# Reading a nanobody interface on a G3E family GTPase

The target is a G3E family GTPase from Paenibacillus, and the sequence used here may cover just one of its domains. The binder is a nanobody (VHH) of 112 residues.

Target sequence: MEGHHHHHEDDVRSIVLQETRPLDLEKVNRIINEWLVEHSYDLYRYKGILNVKAIKNRVVFQGVHMISGIDADREWNEGEDRTSRIVLIGRNFDEEWFRSRFSECAIKEANS

Starting nanobody: EVQLVESGGGLVQAGGSLRLSCVASGITLSNRILAWYRQPPGNERDWVATIAGGSTDYADSVKGRFTVSRDNAKNTLYLQMNSLEPEDTATYYCWDFTSNIWGQGTLVTVSS

Backbone model:
Amino acid sequence: MEGHHHHHEDDVRSIVLQETRPLDLEKVNRIINEWLVEHSYDLYRYKGILNVKAIKNRVVFQGVHMISGIDADREWNEGEDRTSRIVLIGRNFDEEWFRSRFSECAIKEANS
Amino acid sequence: EVQLVESGGGLVQAGGSLRLSCVASGITLSNRILAWYRQPPGNERDWVATIAGGSTDYADSVKGRFTVSRDNAKNTLYLQMNSLEPEDTATYYCWDFTSNIWGQGTLVTVSS
Repeated sequence: MEGHHHHHEDDVRSIVLQETRPLDLEKVNRIINEWLVEHSYDLYRYKGILNVKAIKNRVVFQGVHMISGIDADREWNEGEDRTSRIVLIGRNFDEEWFRSRFSECAIKEANS
Repeated sequence: EVQLVESGGGLVQAGGSLRLSCVASGITLSNRILAWYRQPPGNERDWVATIAGGSTDYADSVKGRFTVSRDNAKNTLYLQMNSLEPEDTATYYCWDFTSNIWGQGTLVTVSS
């Protein structure tokens, strides 16, 4: 392999996914399972706090390798910033794909 | 093997009450995020209630009439339904968020 070094592909890196809209309860479950099944070799760790519709609590999501946990933390405080945030740590992952998949979990507008 | 089994559904007149049970096997329900959903005939599945940590939350349409609770000793999730209305007619499902396991459902029919 000639002189070209693939630093970016060999390096562990982290990204932060954010979503200000409340997340759909069922879609969050599906994306977590998708990440565990399809990307477990590329993702070393993930940790986040999620604002899930129908859950008054901060939903703590975390995973190490192929093991994940989801727990209810304290309730959101009145007026608290409820932005969902997940830190993903790994290598060779498609950042845009993860951002898009996370964004798809948001509840689409249209309150009636 | 993990299973959730609902029971307690049936035919009841408007204004009446029913208590639904969801008995779990293969998992312990304590400290889990659990929900009740319902699917009215010919319609999409709707969220009804969530219990997470020490907190409960309810859809606006059932708030004040329905109460979700958990009995850890019996590994059972309950939905107490009071002041039932014909619009409450649906198949009711319990759901464990973490495992993404659904029960088979129990039919509640509310006659006017």

Residues are numbered sequentially along each chain, not by an antibody numbering scheme. The site on the target includes helical residues L25, E26, V28, N29 and N33, strand residues N57, V59 and I70 to A72, and loop residues K53 to K56 and E75.

In the starting nanobody, W95, F97 and N100 of CDR3 and Y37, R45 and W102 of the framework meet the helical part. I33 of CDR1 rests against target I55, V59 and A72, while CDR2 and framework W47 face the loops.

All structures here, and the effect of every edit, come from computational prediction rather than measurement. Each design is made from, and compared with, the best sequence so far, called the parent. Edits always refer to the nanobody.

## 1. D57Q + N100K

D57Q + N100K is predicted to weaken binding greatly. In CDR2, D57 lies against target K56, whereas glutamine meets target A54 instead. In CDR3, lysine keeps the hydrogen bond that N100 makes to target N29, but its longer chain rests on target N33.

Other contacts shift too: binder R45 loses its salt bridge to target E26, and binder I33 and Y37 lose contact with target I55 and L25, respectively. New hydrogen bonds from binder N31 to target A72 and binder Y37 to target E26 apparently do not compensate. Neither edit can be blamed individually.

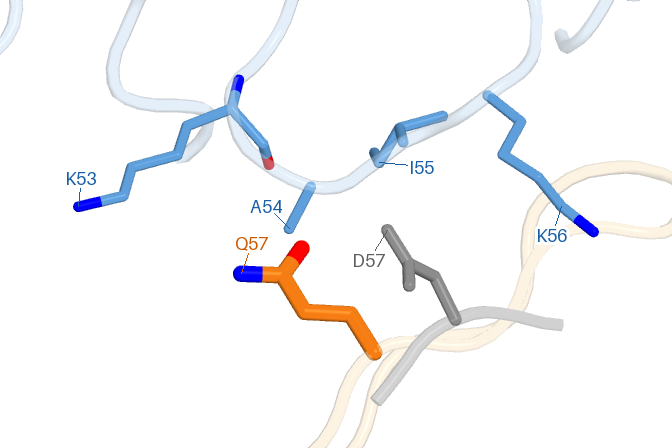
D57Q beside target K53, A54, I55 and K56, with the old side chain gray, the new one orange and the target's residues blue. Throughout, dashed lines are the polar contacts of just the one model drawn; the description keeps to bonds found in a majority of the models.

## 2. I33F + G53L

Binding is predicted to be much weaker with I33F + G53L. In the parent, I33 of CDR1 fits against the nonpolar target residues I55, V59 and A72, and G53 of CDR2 only grazes target A72. Both edits add bulk, and the variant cannot be placed reliably on the target. Crowding is a plausible cause, but there are no trustworthy new contacts to confirm it.

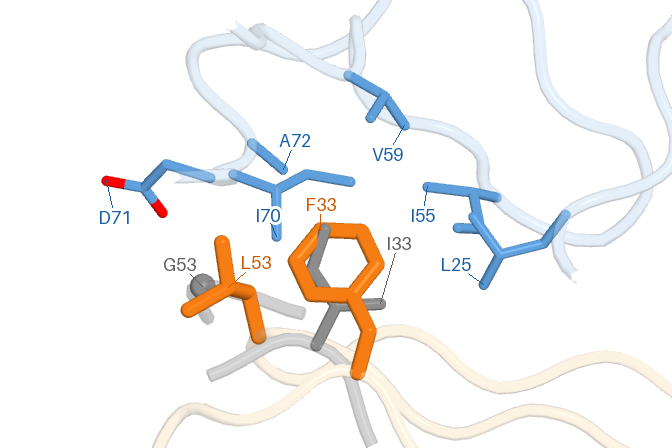
I33F + G53L with target I55, V59, I70, D71 and A72.

## 3. T56I + F97M

T56I + F97M brings a large drop in predicted binding. T56 of CDR2 uses its backbone to hydrogen bond to target K56, which isoleucine could in principle also do. F97 of CDR3 sets its ring against target L25, V28, N29 and I70. Methionine is hydrophobic too, but flexible and without a flat face, so it may fill this space less well. The modelled complex is too uncertain to test that idea, and either edit could be responsible.

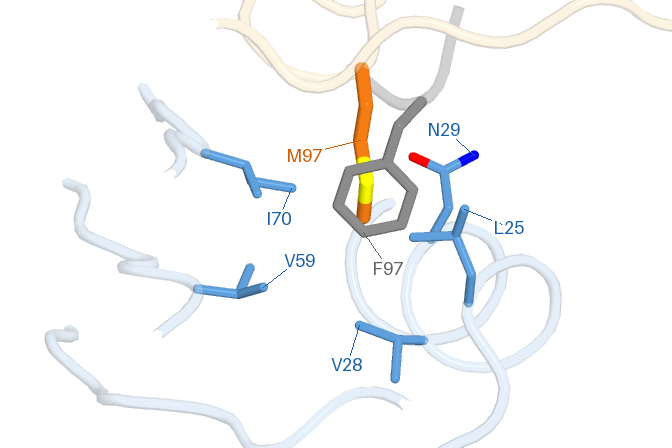
F97M among target L25, V28, N29, V59 and I70.

## 4. S55Y

The single edit S55Y is predicted to weaken binding sharply. S55 of CDR2 sits against target E75 and hydrogen bonds to it, a natural pairing of hydroxyl and carboxylate. Tyrosine also has a hydroxyl, but at the far end of a large ring. No dependable binding arrangement emerges, which suggests that the position needs a short side chain.

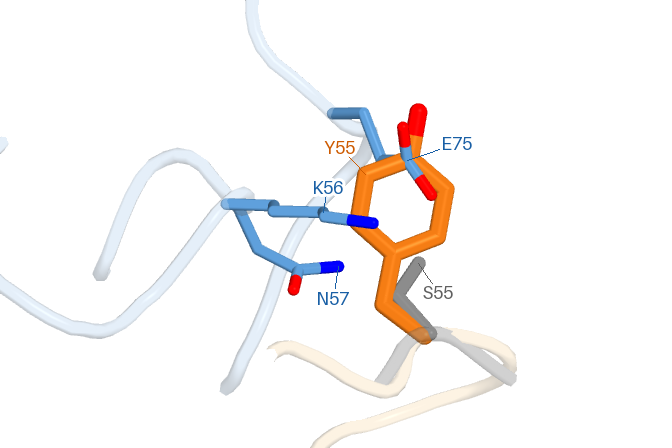
S55Y, laid onto the parent's pose, near target K56, N57 and E75.

## 5. G53S

G53S leaves predicted binding essentially unchanged. Glycine in CDR2 only brushes target A72, and serine makes similarly faint contact with target N57 and A72. This position seems to lie at the rim, where a small side chain fits but adds little. The parent stays.

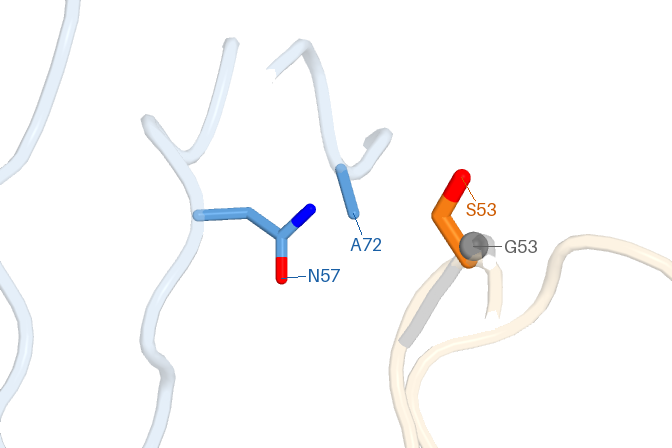
G53S near target N57 and A72.

## 6. T50V

T50V is predicted to weaken binding. The hydroxyl of T50, in CDR2, hydrogen bonds to the backbone of target A54. Valine has almost the same shape but carries a methyl in its place, so it can only lean against target A54 and I55. Binder Y37 also loses contact with target L25, and binder S55 sits less closely against target E75. The likely lesson is that nonpolar contact is a poor exchange for satisfying a polar backbone group.

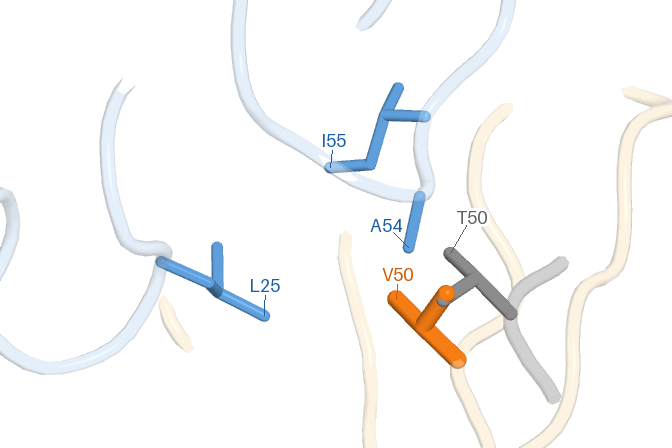
T50V with target L25, A54 and I55.

## 7. S55R + D57F

Predicted binding falls steeply with S55R + D57F. These CDR2 edits replace the serine bonded to target E75 and the aspartate beside target K56 with much larger residues. Arginine might be expected to suit a glutamate, while phenylalanine removes a negative charge next to a lysine. The complex is not modelled with any certainty, so this design alone cannot separate their effects.

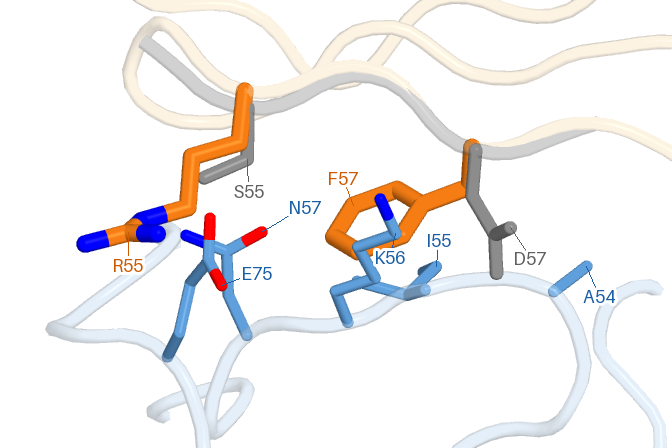
S55R + D57F, laid onto the parent's pose, with target A54 to N57 and E75.

## 8. S55R

On its own, S55R is predicted to weaken binding greatly. Arginine does replace the serine's hydrogen bond with a salt bridge to target E75, and binder D57 gains a salt bridge and a backbone hydrogen bond with target K56. However, binder T56 loses its backbone hydrogen bond to that lysine, and binder Y37 loses contact with target L25.

As with tyrosine, size is the probable problem: fitting a long side chain seems to disturb the surrounding interface. New salt bridges do not guarantee a better design.

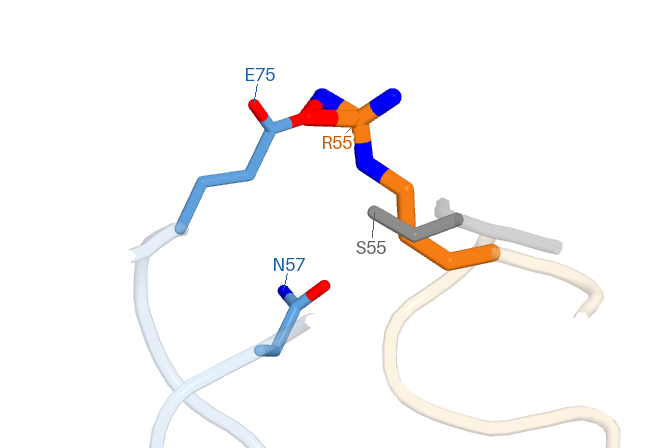
S55R beside target N57 and E75.

## 9. T98N

T98N is predicted to strengthen binding. T98 of CDR3 makes only glancing contact with target N29 and I70, whereas asparagine hydrogen bonds to the backbone of target I70. Its amide reaches farther than the threonine hydroxyl and probably finds an available backbone group on this strand, with no other contact lost. This design becomes the parent.

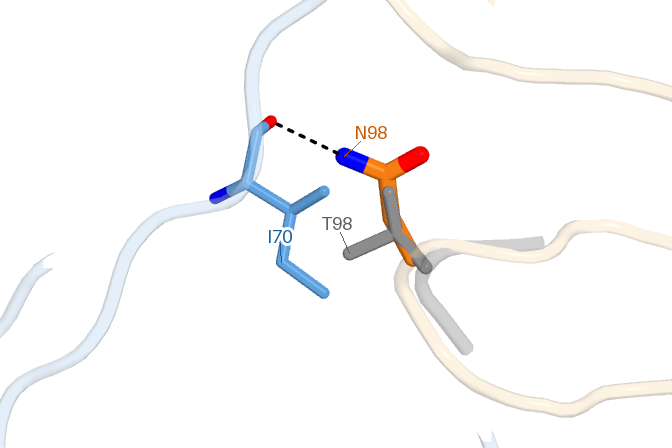
T98N next to target I70.

## 10. F97G

With F97G, binding is predicted to be far weaker than in the new parent. Removing the CDR3 ring gives up its contacts with target L25, V28 and N29, and the backbone hydrogen bond to target N29 also goes. Only a faint contact with target I70 remains.

The change extends to CDR2, where binder T50 and T56 lose their hydrogen bonds to target A54 and K56. Some new packing appears, such as binder I33 against target I70, but the ring seems to be an anchor that holds the wider interface in place.

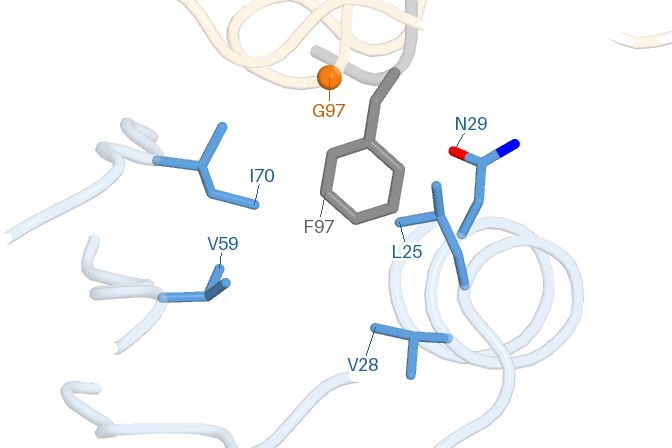
F97G among target L25, V28, N29, V59 and I70.

## 11. G53R + D57N

G53R + D57N makes no appreciable difference to predicted binding. In CDR2, R53 now lies against target A72 and hydrogen bonds to its backbone. Binder N57 keeps the aspartate's contact with target K56, adds contact with target A54, and hydrogen bonds to the backbone of target K53 and A54. These bonds may simply replace ones made with water, for little net gain. Neither edit is kept.

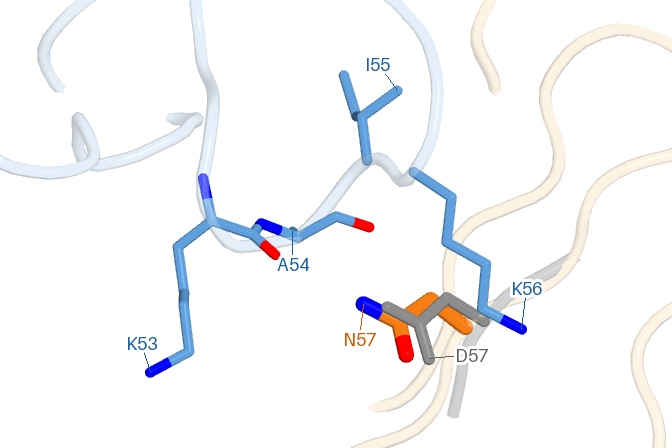
D57N with target K53, A54, I55 and K56.

## 12. S30R + D57N

Binding is predicted to stay about the same with S30R + D57N. Position 30 in CDR1 has no lasting contact with the target as either serine or arginine. Binder N57 again reaches beyond the aspartate's contact with target K56 to bond with the backbone of target K53 and A54. The parent is unchanged.

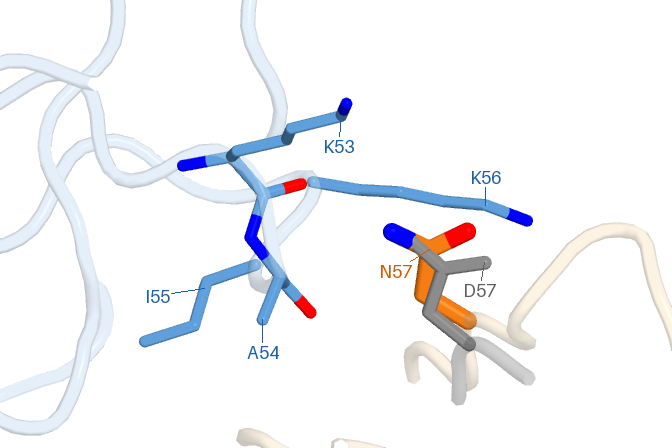
D57N beside the target loop from K53 to K56.

## 13. D57N

D57N alone is neutral for predicted binding. It makes the same contacts as in the two preceding designs. Unlike a charged aspartate, asparagine can donate hydrogen bonds to backbone carbonyls, but it gives up a negative charge near target K56. These effects may roughly cancel, and the edit is not adopted here.

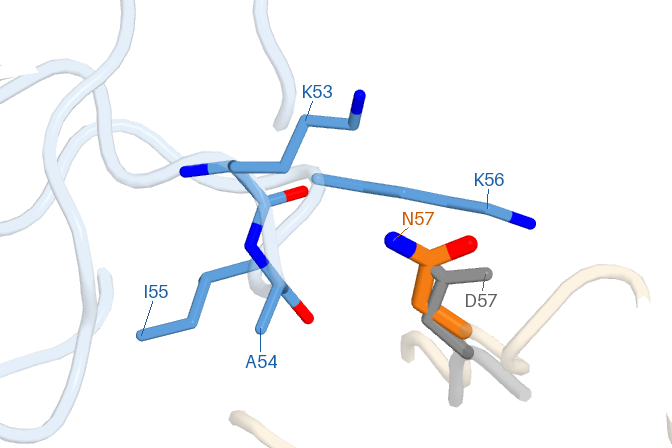
D57N and the neighboring target residues K53, A54, I55 and K56.

## 14. S30R

S30R by itself has no clear effect on predicted binding. Neither side chain engages the target steadily, so this CDR1 position probably faces solvent, where a long charged residue is easily accommodated. The parent stays.

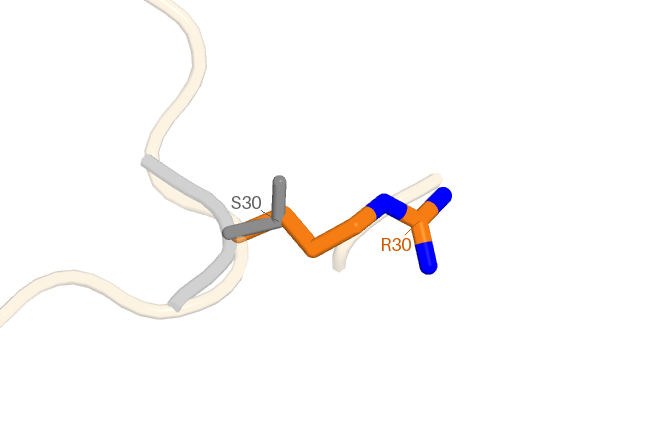
S30R, with no target residue close enough to be drawn.

## 15. A52R + N100Q

A large loss of binding is predicted for A52R + N100Q. A52 of CDR2 lightly touches target I55, N57 and A72, and may have little room for arginine. N100 of CDR3 rests on target N29 and hydrogen bonds to it, and glutamine moves that amide one carbon farther out. The variant has no reliable placement on the target. Both designs that lengthen residue 100 fare badly, but each carries a second edit, so the cause remains open.

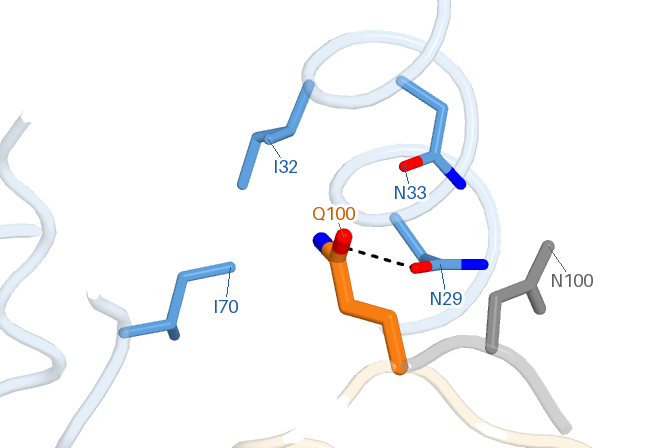
N100Q near target N29, I32, N33 and I70.

## 16. R32H + D57N

R32H + D57N is predicted to strengthen binding. Binder N57 hydrogen bonds to the backbone of target A54 and lies against target A54 and K56, where aspartate meets only the lysine. Position 32 in CDR1 makes no sustained target contact before or after the edit.

Since D57N alone is neutral on the same parent, R32H appears to matter, either by itself or in combination. The contacts do not explain how. Both edits are carried forward with T98N in the new parent.

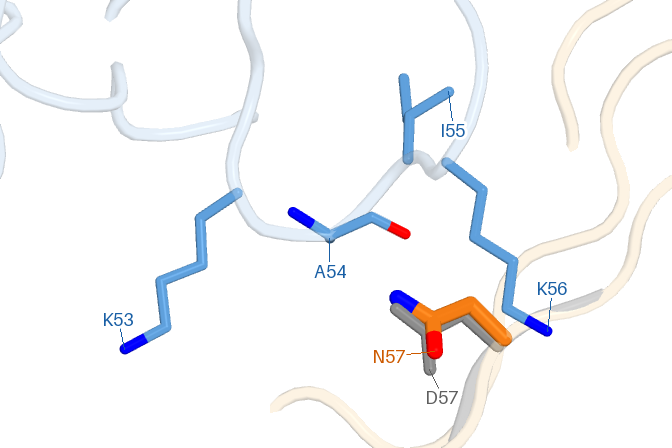
D57N facing target K53, A54, I55 and K56.

## 17. S30R + G53R

Adding S30R + G53R leaves predicted binding about level with the parent. R30 in CDR1 still finds no stable partner. R53 in CDR2 turns the glycine's faint contact with target A72 into closer packing and a hydrogen bond to its backbone, without evident benefit. Neither edit is retained.

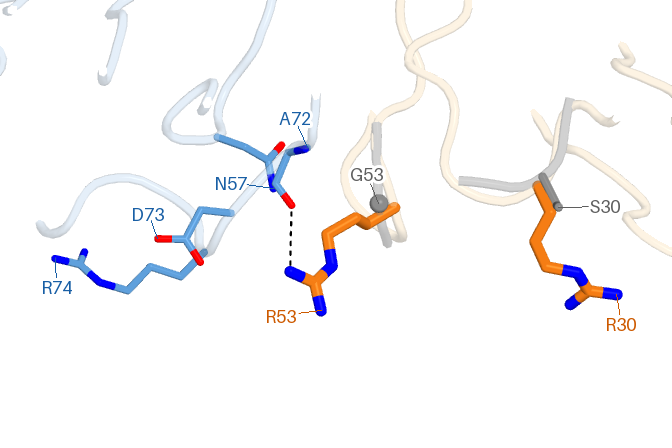
S30R + G53R with target N57, A72, D73 and R74.

## 18. G53R

Alone, G53R is again predicted to leave binding much as it is. Arginine makes the same new contacts with target A72. Glycine, serine and arginine all serve about equally here, consistent with a rim position where a flexible side chain stays partly in water. The parent stands.

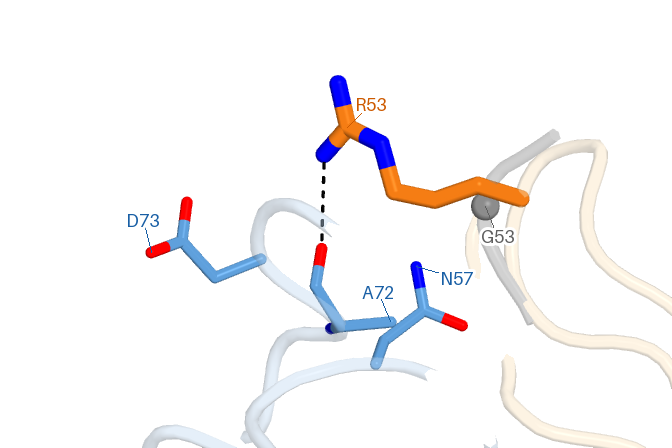
G53R beside target N57, A72 and D73.

## 19. I33S + F97L

I33S + F97L is predicted to weaken binding severely. Serine puts a small polar group where I33 of CDR1 meets target I55, V59 and A72. Leucine keeps position 97 in CDR3 hydrophobic, but offers less surface to target L25, V28, N29 and I70. No credible complex emerges. Both edits probably thin the nonpolar core, though their shares cannot be separated.

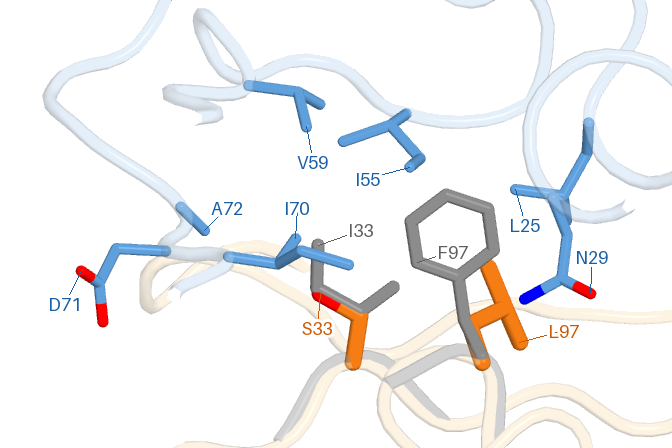
I33S + F97L, laid onto the parent's pose, with target L25, I55, V59, I70 and A72.

## The resulting nanobody

The best sequence is design 16, which carries R32H + D57N + T98N. It is predicted to bind more strongly than the starting nanobody, and its interface is modelled with confidence.

Final nanobody: EVQLVESGGGLVQAGGSLRLSCVASGITLSNHILAWYRQPPGNERDWVATIAGGSTNYADSVKGRFTVSRDNAKNTLYLQMNSLEPEDTATYYCWDFNSNIWGQGTLVTVSS

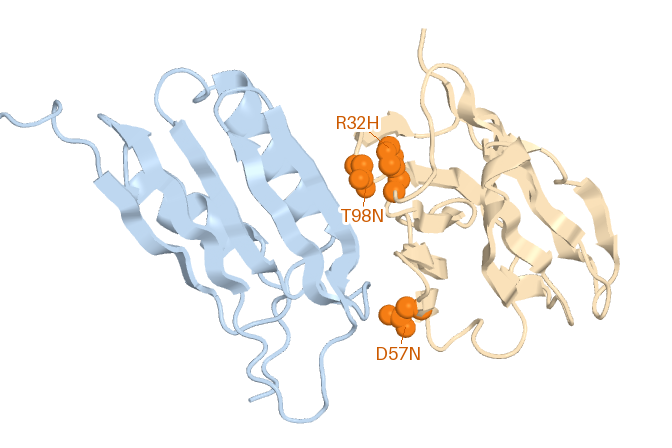
The whole final complex, with the target pale blue, the nanobody pale orange and the side chains that differ from the start as orange spheres.

## What this target wants

The predictions favor a well-fitted hydrophobic core. Keep the aromatic F97 against target L25, V28, N29 and I70, and probably the branched I33 against target I55, V59 and A72, although the latter is only changed in pairs. Binder Y37, R45, W95 and W102 meet the target helix around E26, and binder W47 covers target A54. None of these five is edited, so their importance is inferred from structure alone.

Around the core, the predictions favor short polar side chains: T50 for the backbone of target A54, S55 for target E75, and N98 for the backbone of target I70. Binder N100 is worth keeping beside target N29, on less direct evidence. Binder H32 and N57 are favored together, for reasons the contacts leave unclear, while binder positions 30 and 53 accept arginine without predicted gain.

The changes to avoid are bulk at binder position 55, loss of the hydroxyl at 50 and loss of the ring at 97. An added contact is worth little if it unsettles the ones already there.